Side-chain substitutions in a minibinder against an SRPBCC domain-containing protein

The target, an SRPBCC domain-containing protein from the Terrabacteria group (possibly one domain of it), has the sequence: MITTTDYRTSVRVNASADVVFDAVTTVDALAAWWSPVTGSGKAGGDLRFPMVDDQPPLLIHVDETSRPTTVRWTVVECTFMEDWVGTRPTFMITPLDGDACELTFEHLGLNDELECKDMCSRSWNHFVRTSLRELAEGGPGAPNRSPRDLARRAAEERA

The starting design, a minibinder of 77 residues, has the sequence: SPDDDEAEEEALLEIMRALAQEILELQEIIENGDGSEATFKLYNAAVKLYFRYEDAFFRLFRERRRRRRSSFSRDRR

Here is the predicted structure of the unmutated complex.
């Protein structure tokens, strides 16, 4: 029996499910917690993240949004990490009492068969578990190439 | 060869590790208010180099994957 495990993380967020939903569906918020982006985070929209200088942007199609609980993406083009094409980042948001929620993020297809699994998983730990959560809780976020992201990268390179 | 590609990728990662450590040290100096003009110039240069090496890593990684995929495709009947 062969077992593969897609990247998955769950974190409690001290903000409502609607706040987290907005953070993953609006370009200003996406830029604040993950990376500069253009396009639309609404269902049927396309998001373009210029992740690597002088290469085409990461292209994500927004397959589904169901406020406030579900956002599903498909990676359409990713020239710097071609194994990502066809994989599906998925946000599942469960409301909790007291203006809180449980955010579960799953990157379907990002599993142990991909050479990038460890590197990509550490990046998602930073961007989802720390950057997105803090943005939703009222902080500034820590997007790609920000001072906090660079500090995170430095700490990971020492390990 | 695949072994040469893996060695090259690791060499790039080692350079990135050294730059990342330099970046962290310079950030600490700047955050403590001790940064000089030279400190900021070194910080900016290290950040620029870090991402140039990261770009090189992804290009090598991409080219290795493309060679492997092309080889598998030619082996099909």

The site on the target comprises the helical residues E82, D83, C116, M119, P147, L150, A151, R153, A154, E157 and R158, and the loop residues M51 to Q55, T79 to M81, E115 and R145. All structures and binding outcomes here are computed predictions, not measurements. Each candidate is made from, and compared with, the best design so far, called the incumbent. The first incumbent is the starting design, which the model cannot place reliably on the target.

Given F to N at position 51, in the binder's second helix, the model expects diminished binding. A small amide replaces an aromatic ring, but neither version has a dependable pose from which to read a cause.

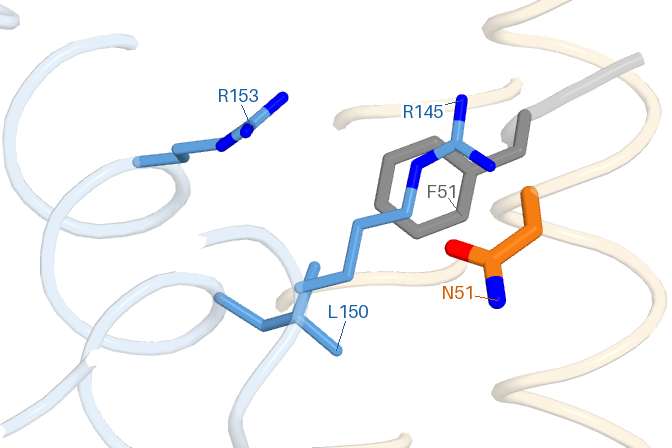
F to N at position 51 beside target R145, L150 and R153, with the old side chain gray, the new one orange and target residues blue. In every panel, a dashed line is a polar contact in that particular model; only those that persist from model to model count as bonds in the text.

For R to M at position 17, in the first helix, with R to L at position 62, in the second, the predicted direction is downward. Two positive charges give way to hydrophobic groups, and the placement stays uncertain.

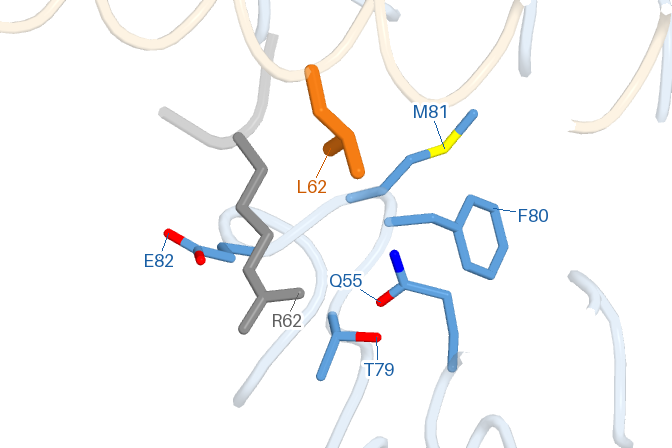
R to L at position 62, with target Q55 and T79 to E82.

The candidate with R to I at position 17 and R to K at position 62 is predicted to be worse. Lysine preserves the charge at 62, but again there are no trustworthy contacts to interpret.

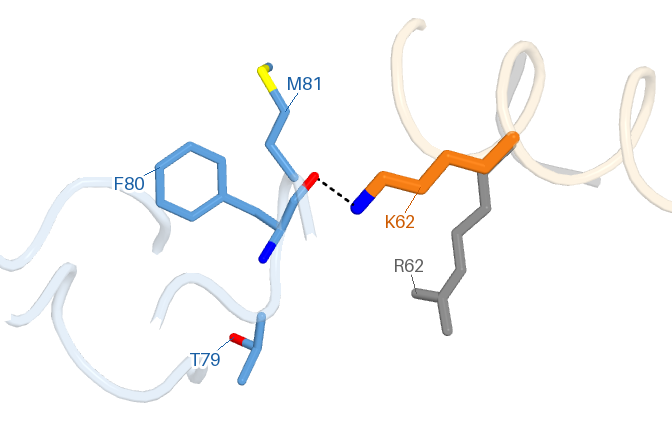
R to K at position 62, with the old binder laid onto the new pose, near target T79, F80 and M81.

With Q to E introduced at position 27, predicted affinity falls. The first helix acquires a negative charge with little change of shape, and the binder remains unplaced.

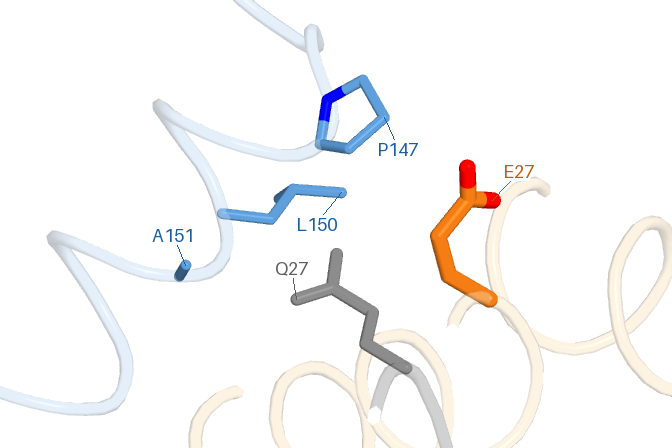
Q to E at position 27, with target P147, L150 and A151.

Given F to Y at position 51, the model expects weaker binding. Adding a hydroxyl to the ring yields no reliable pose.

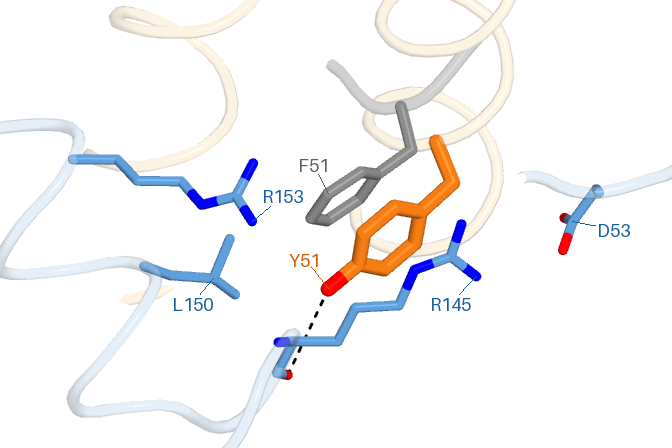
F to Y at position 51, with target D53, R145, L150 and R153.

For I to K at position 29, in the first helix, with F to V at position 51, predicted binding trends downward. One substitution adds charge and the other removes bulk, but without a settled pose neither can be blamed.

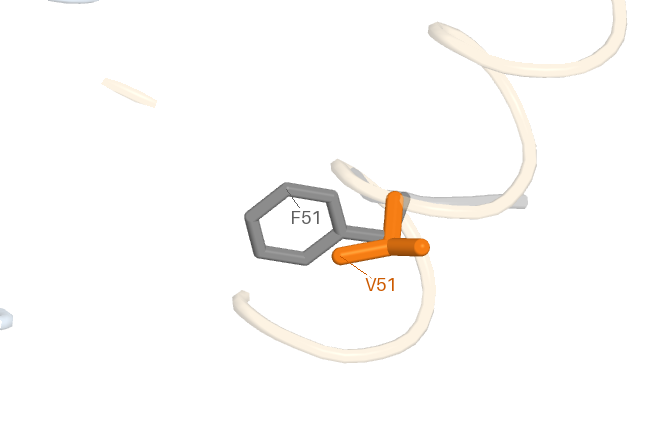
F to V at position 51, with the old binder laid onto the new pose and no target residue near enough to draw.

The prediction for F to Y at position 61, in the second helix, is about the same binding. The tyrosine does find a modelled place against target M81 and E115, but this brings no clear advantage and is not carried forward.

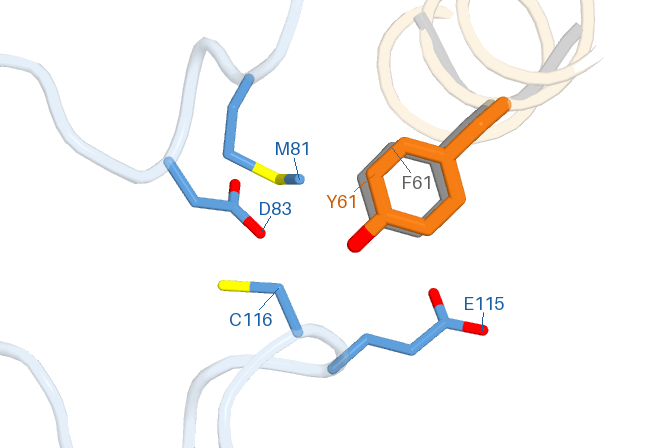
F to Y at position 61, with target M81, D83, E115 and C116.

With F to N at position 58 and R to F at position 64, expected affinity falls. The second helix loses a ring at one point and gains one at another, with no dependable pose to explain the result.

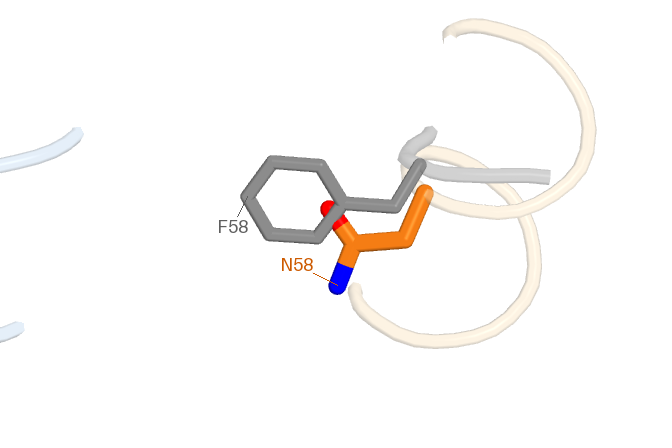
F to N at position 58, with the old binder laid onto the new pose and no target residue near enough to draw.

Given A to L at position 20, the model expects greatly improved binding. The binder now has a defined pose, with the leucine, on its first helix, resting against target R153 and A154. A target alanine leaves room for a larger neighbour, and leucine plausibly fills that room while covering the aliphatic stem of the arginine. This candidate becomes the incumbent.

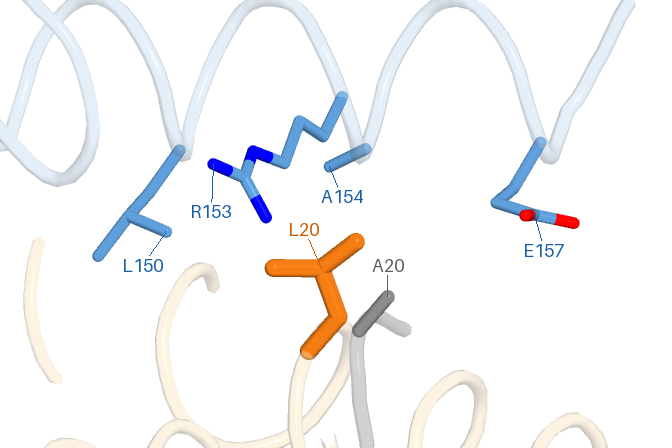
A to L at position 20, with target L150, R153, A154 and E157.

For F to Q at position 51, the predicted direction is downward. The phenylalanine lies against target R145 and L150, whereas glutamine keeps only R145. Binder Q21 gains a hydrogen bond to target R158 and binder I23 reaches L150, but binder R66 leaves target E82. The gains apparently do not repay the lost packing.

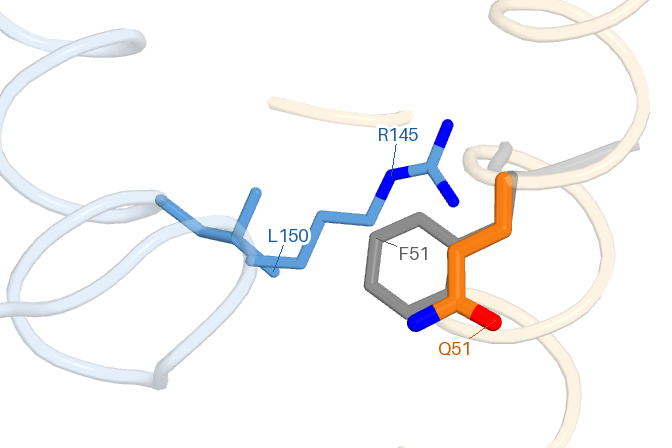
F to Q at position 51, with target R145 and L150.

R to Q at position 17 with F to L at position 51 is predicted to be worse. Glutamine still touches target E157, though without arginine's complementary charge, and leucine keeps R145 but misses L150. Binder Q21 gains its bond to R158 and binder D55 meets target D53, while binder F58 and R66 lose target M119 and E82, respectively. The cost cannot be assigned to either substitution alone.

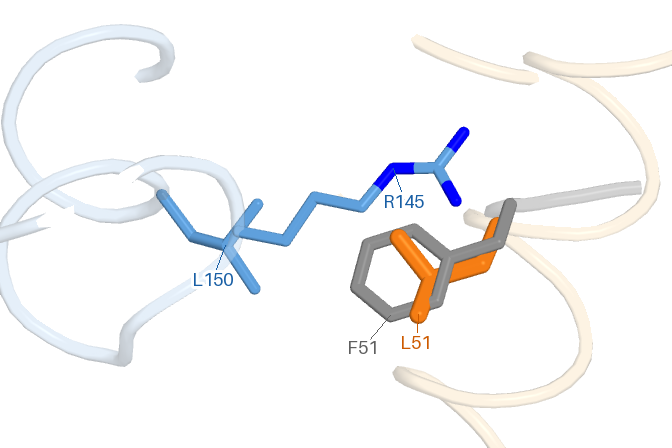
F to L at position 51, with target R145 and L150.

With Y to Q at position 50 and R to K at position 62, predicted affinity falls sharply. The tyrosine, on the second helix, covers target L150 and hydrogen-bonds to R153, whereas glutamine makes no lasting contact. The arginine forms a salt bridge with target E82 and a hydrogen bond to the T79 backbone, whereas lysine merely touches T79. Binder F61, R66 and R69 also lose contacts with target M81, E82 and D83, respectively. Arginine's broad guanidinium group may bridge partners that lysine cannot, although the two substitutions are not separated here.

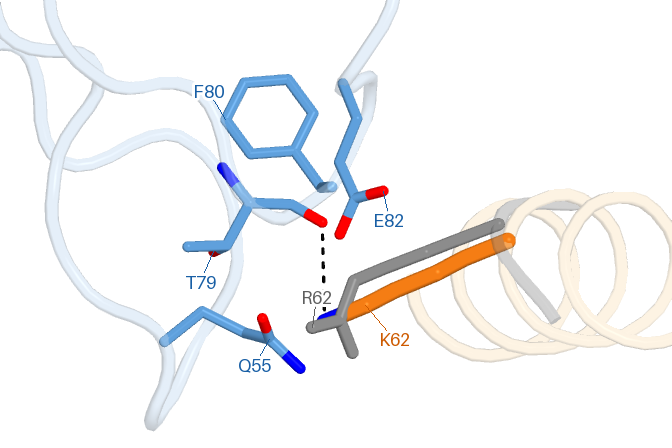
R to K at position 62, with target Q55, T79, F80 and E82.

Given Y to H at position 50 and F to N at position 51, the model expects improved binding. Histidine only grazes target L150 and R153. Asparagine gives up L150 but stays against R145 and adds a backbone-mediated hydrogen bond to it, while binder I23 comes onto L150. The smaller pair may let the helix settle differently against R145. Neither substitution earns the credit alone, and asparagine by itself was unfavorable in the unplaced starting design. This candidate becomes the incumbent, carrying L20, H50 and N51.

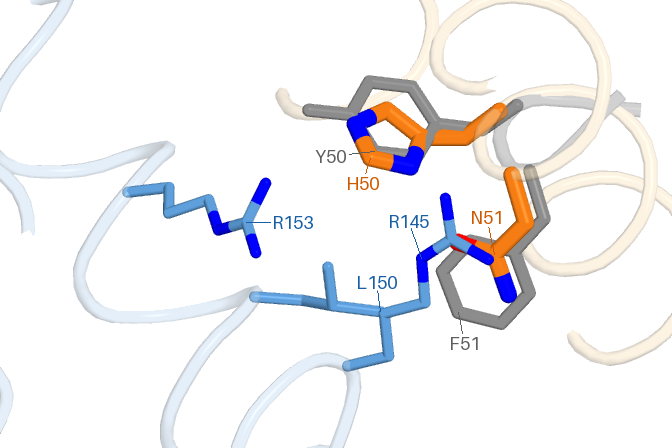
Y to H at position 50 and F to N at position 51, with target R145, L150 and R153.

For F to Y at position 61, now in this incumbent, predicted binding moves in neither direction. Both rings lie against target M81 and E115, but tyrosine loses C116. Binder R69 gains a salt bridge with target E82, while binder E6 approaches the like-charged E115 and binder D55 loses its hydrogen bond to the target D53 backbone. These shifts seem to cancel, and phenylalanine is retained.

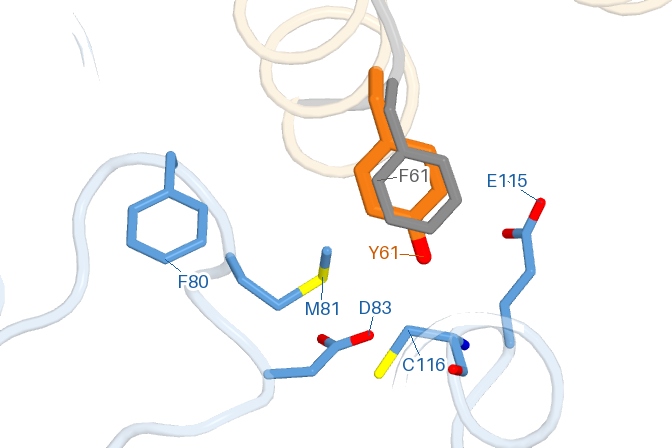
F to Y at position 61, with target F80, M81, D83, E115 and C116.

L to F at position 20 is predicted to be far worse. Leucine here touches target L150, R153 and A154, and phenylalanine loses L150. Binder D55 again loses its backbone bond, R62 no longer packs against target E82, and E6 nears target E115. Such distant changes suggest that the rigid ring fits poorly and shifts the whole binder.

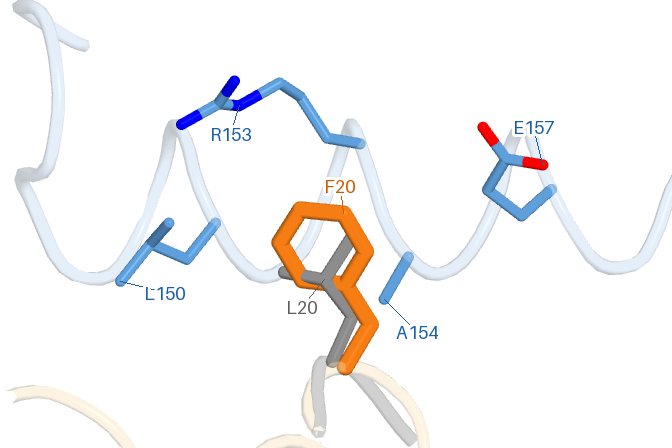
L to F at position 20, with target L150, R153, A154 and E157.

With L to I at position 20 and F to Y at position 61, expected affinity falls. Isoleucine keeps target L150 and R153 but loses A154, and tyrosine again loses C116. Binder L24, V47 and F57 also part from target A154, L150 and M119, respectively. Since the tyrosine alone is about neutral, the likelier cause is isoleucine, which branches closer to the backbone than leucine does.

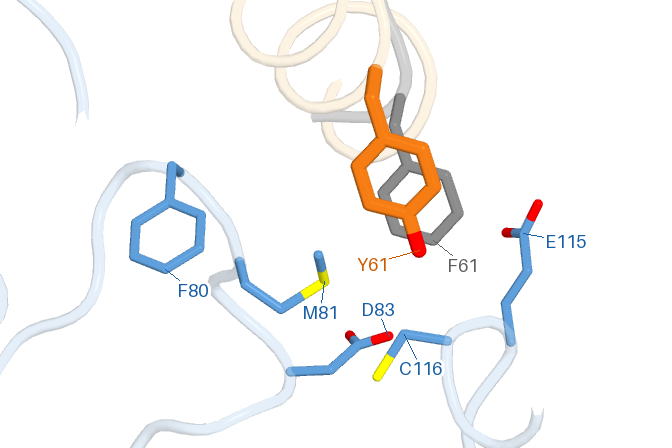
F to Y at position 61, with target F80, M81, D83, E115 and C116.

The best design overall carries A to L at position 20, Y to H at position 50 and F to N at position 51. It has a confidently modelled interface and is predicted to bind far better than the start. Its sequence is: SPDDDEAEEEALLEIMRALLQEILELQEIIENGDGSEATFKLYNAAVKLHNRYEDAFFRLFRERRRRRRSSFSRDRR

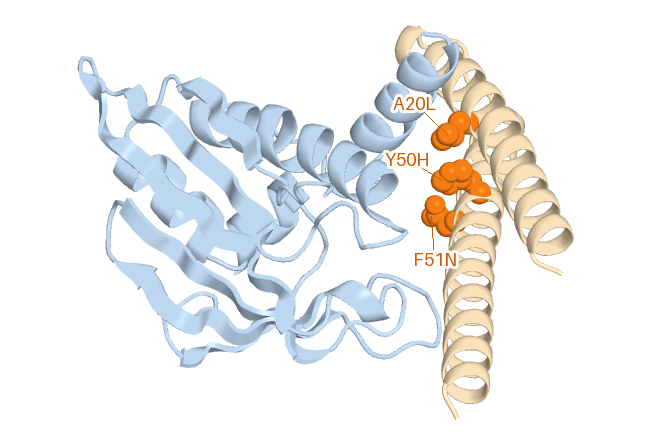
The whole final complex, with the target pale blue, the binder pale orange and the side chains that differ from the start as orange spheres.

The predictions favor a binder with two hydrophobic patches bordered by polar contacts. In the first, leucine at position 20, supported by I23, L24 and V47, covers the target helix from L150 to A154. Shape appears decisive there, since alanine, phenylalanine and probably isoleucine all serve less well. In the second, the aromatic F57, F58 and F61 together cover target V52, F80, M81, C116 and M119, and tyrosine at 61 offers no gain.

Around these patches, the model favors complementary charge. Binder E54 and D55 pair with target R145, and E54 also with R153. Binder R17 meets target E157, R62 and R66 meet E82, R65 meets D83, and R64 and R68 meet E115. Beside R145, histidine at 50 and asparagine at 51 are favored as a pair. The predictions argue against glutamine at 51 and, less firmly because they appear only in combinations, against leucine at 51, glutamine at 50 and replacing the arginines at 17 and 62.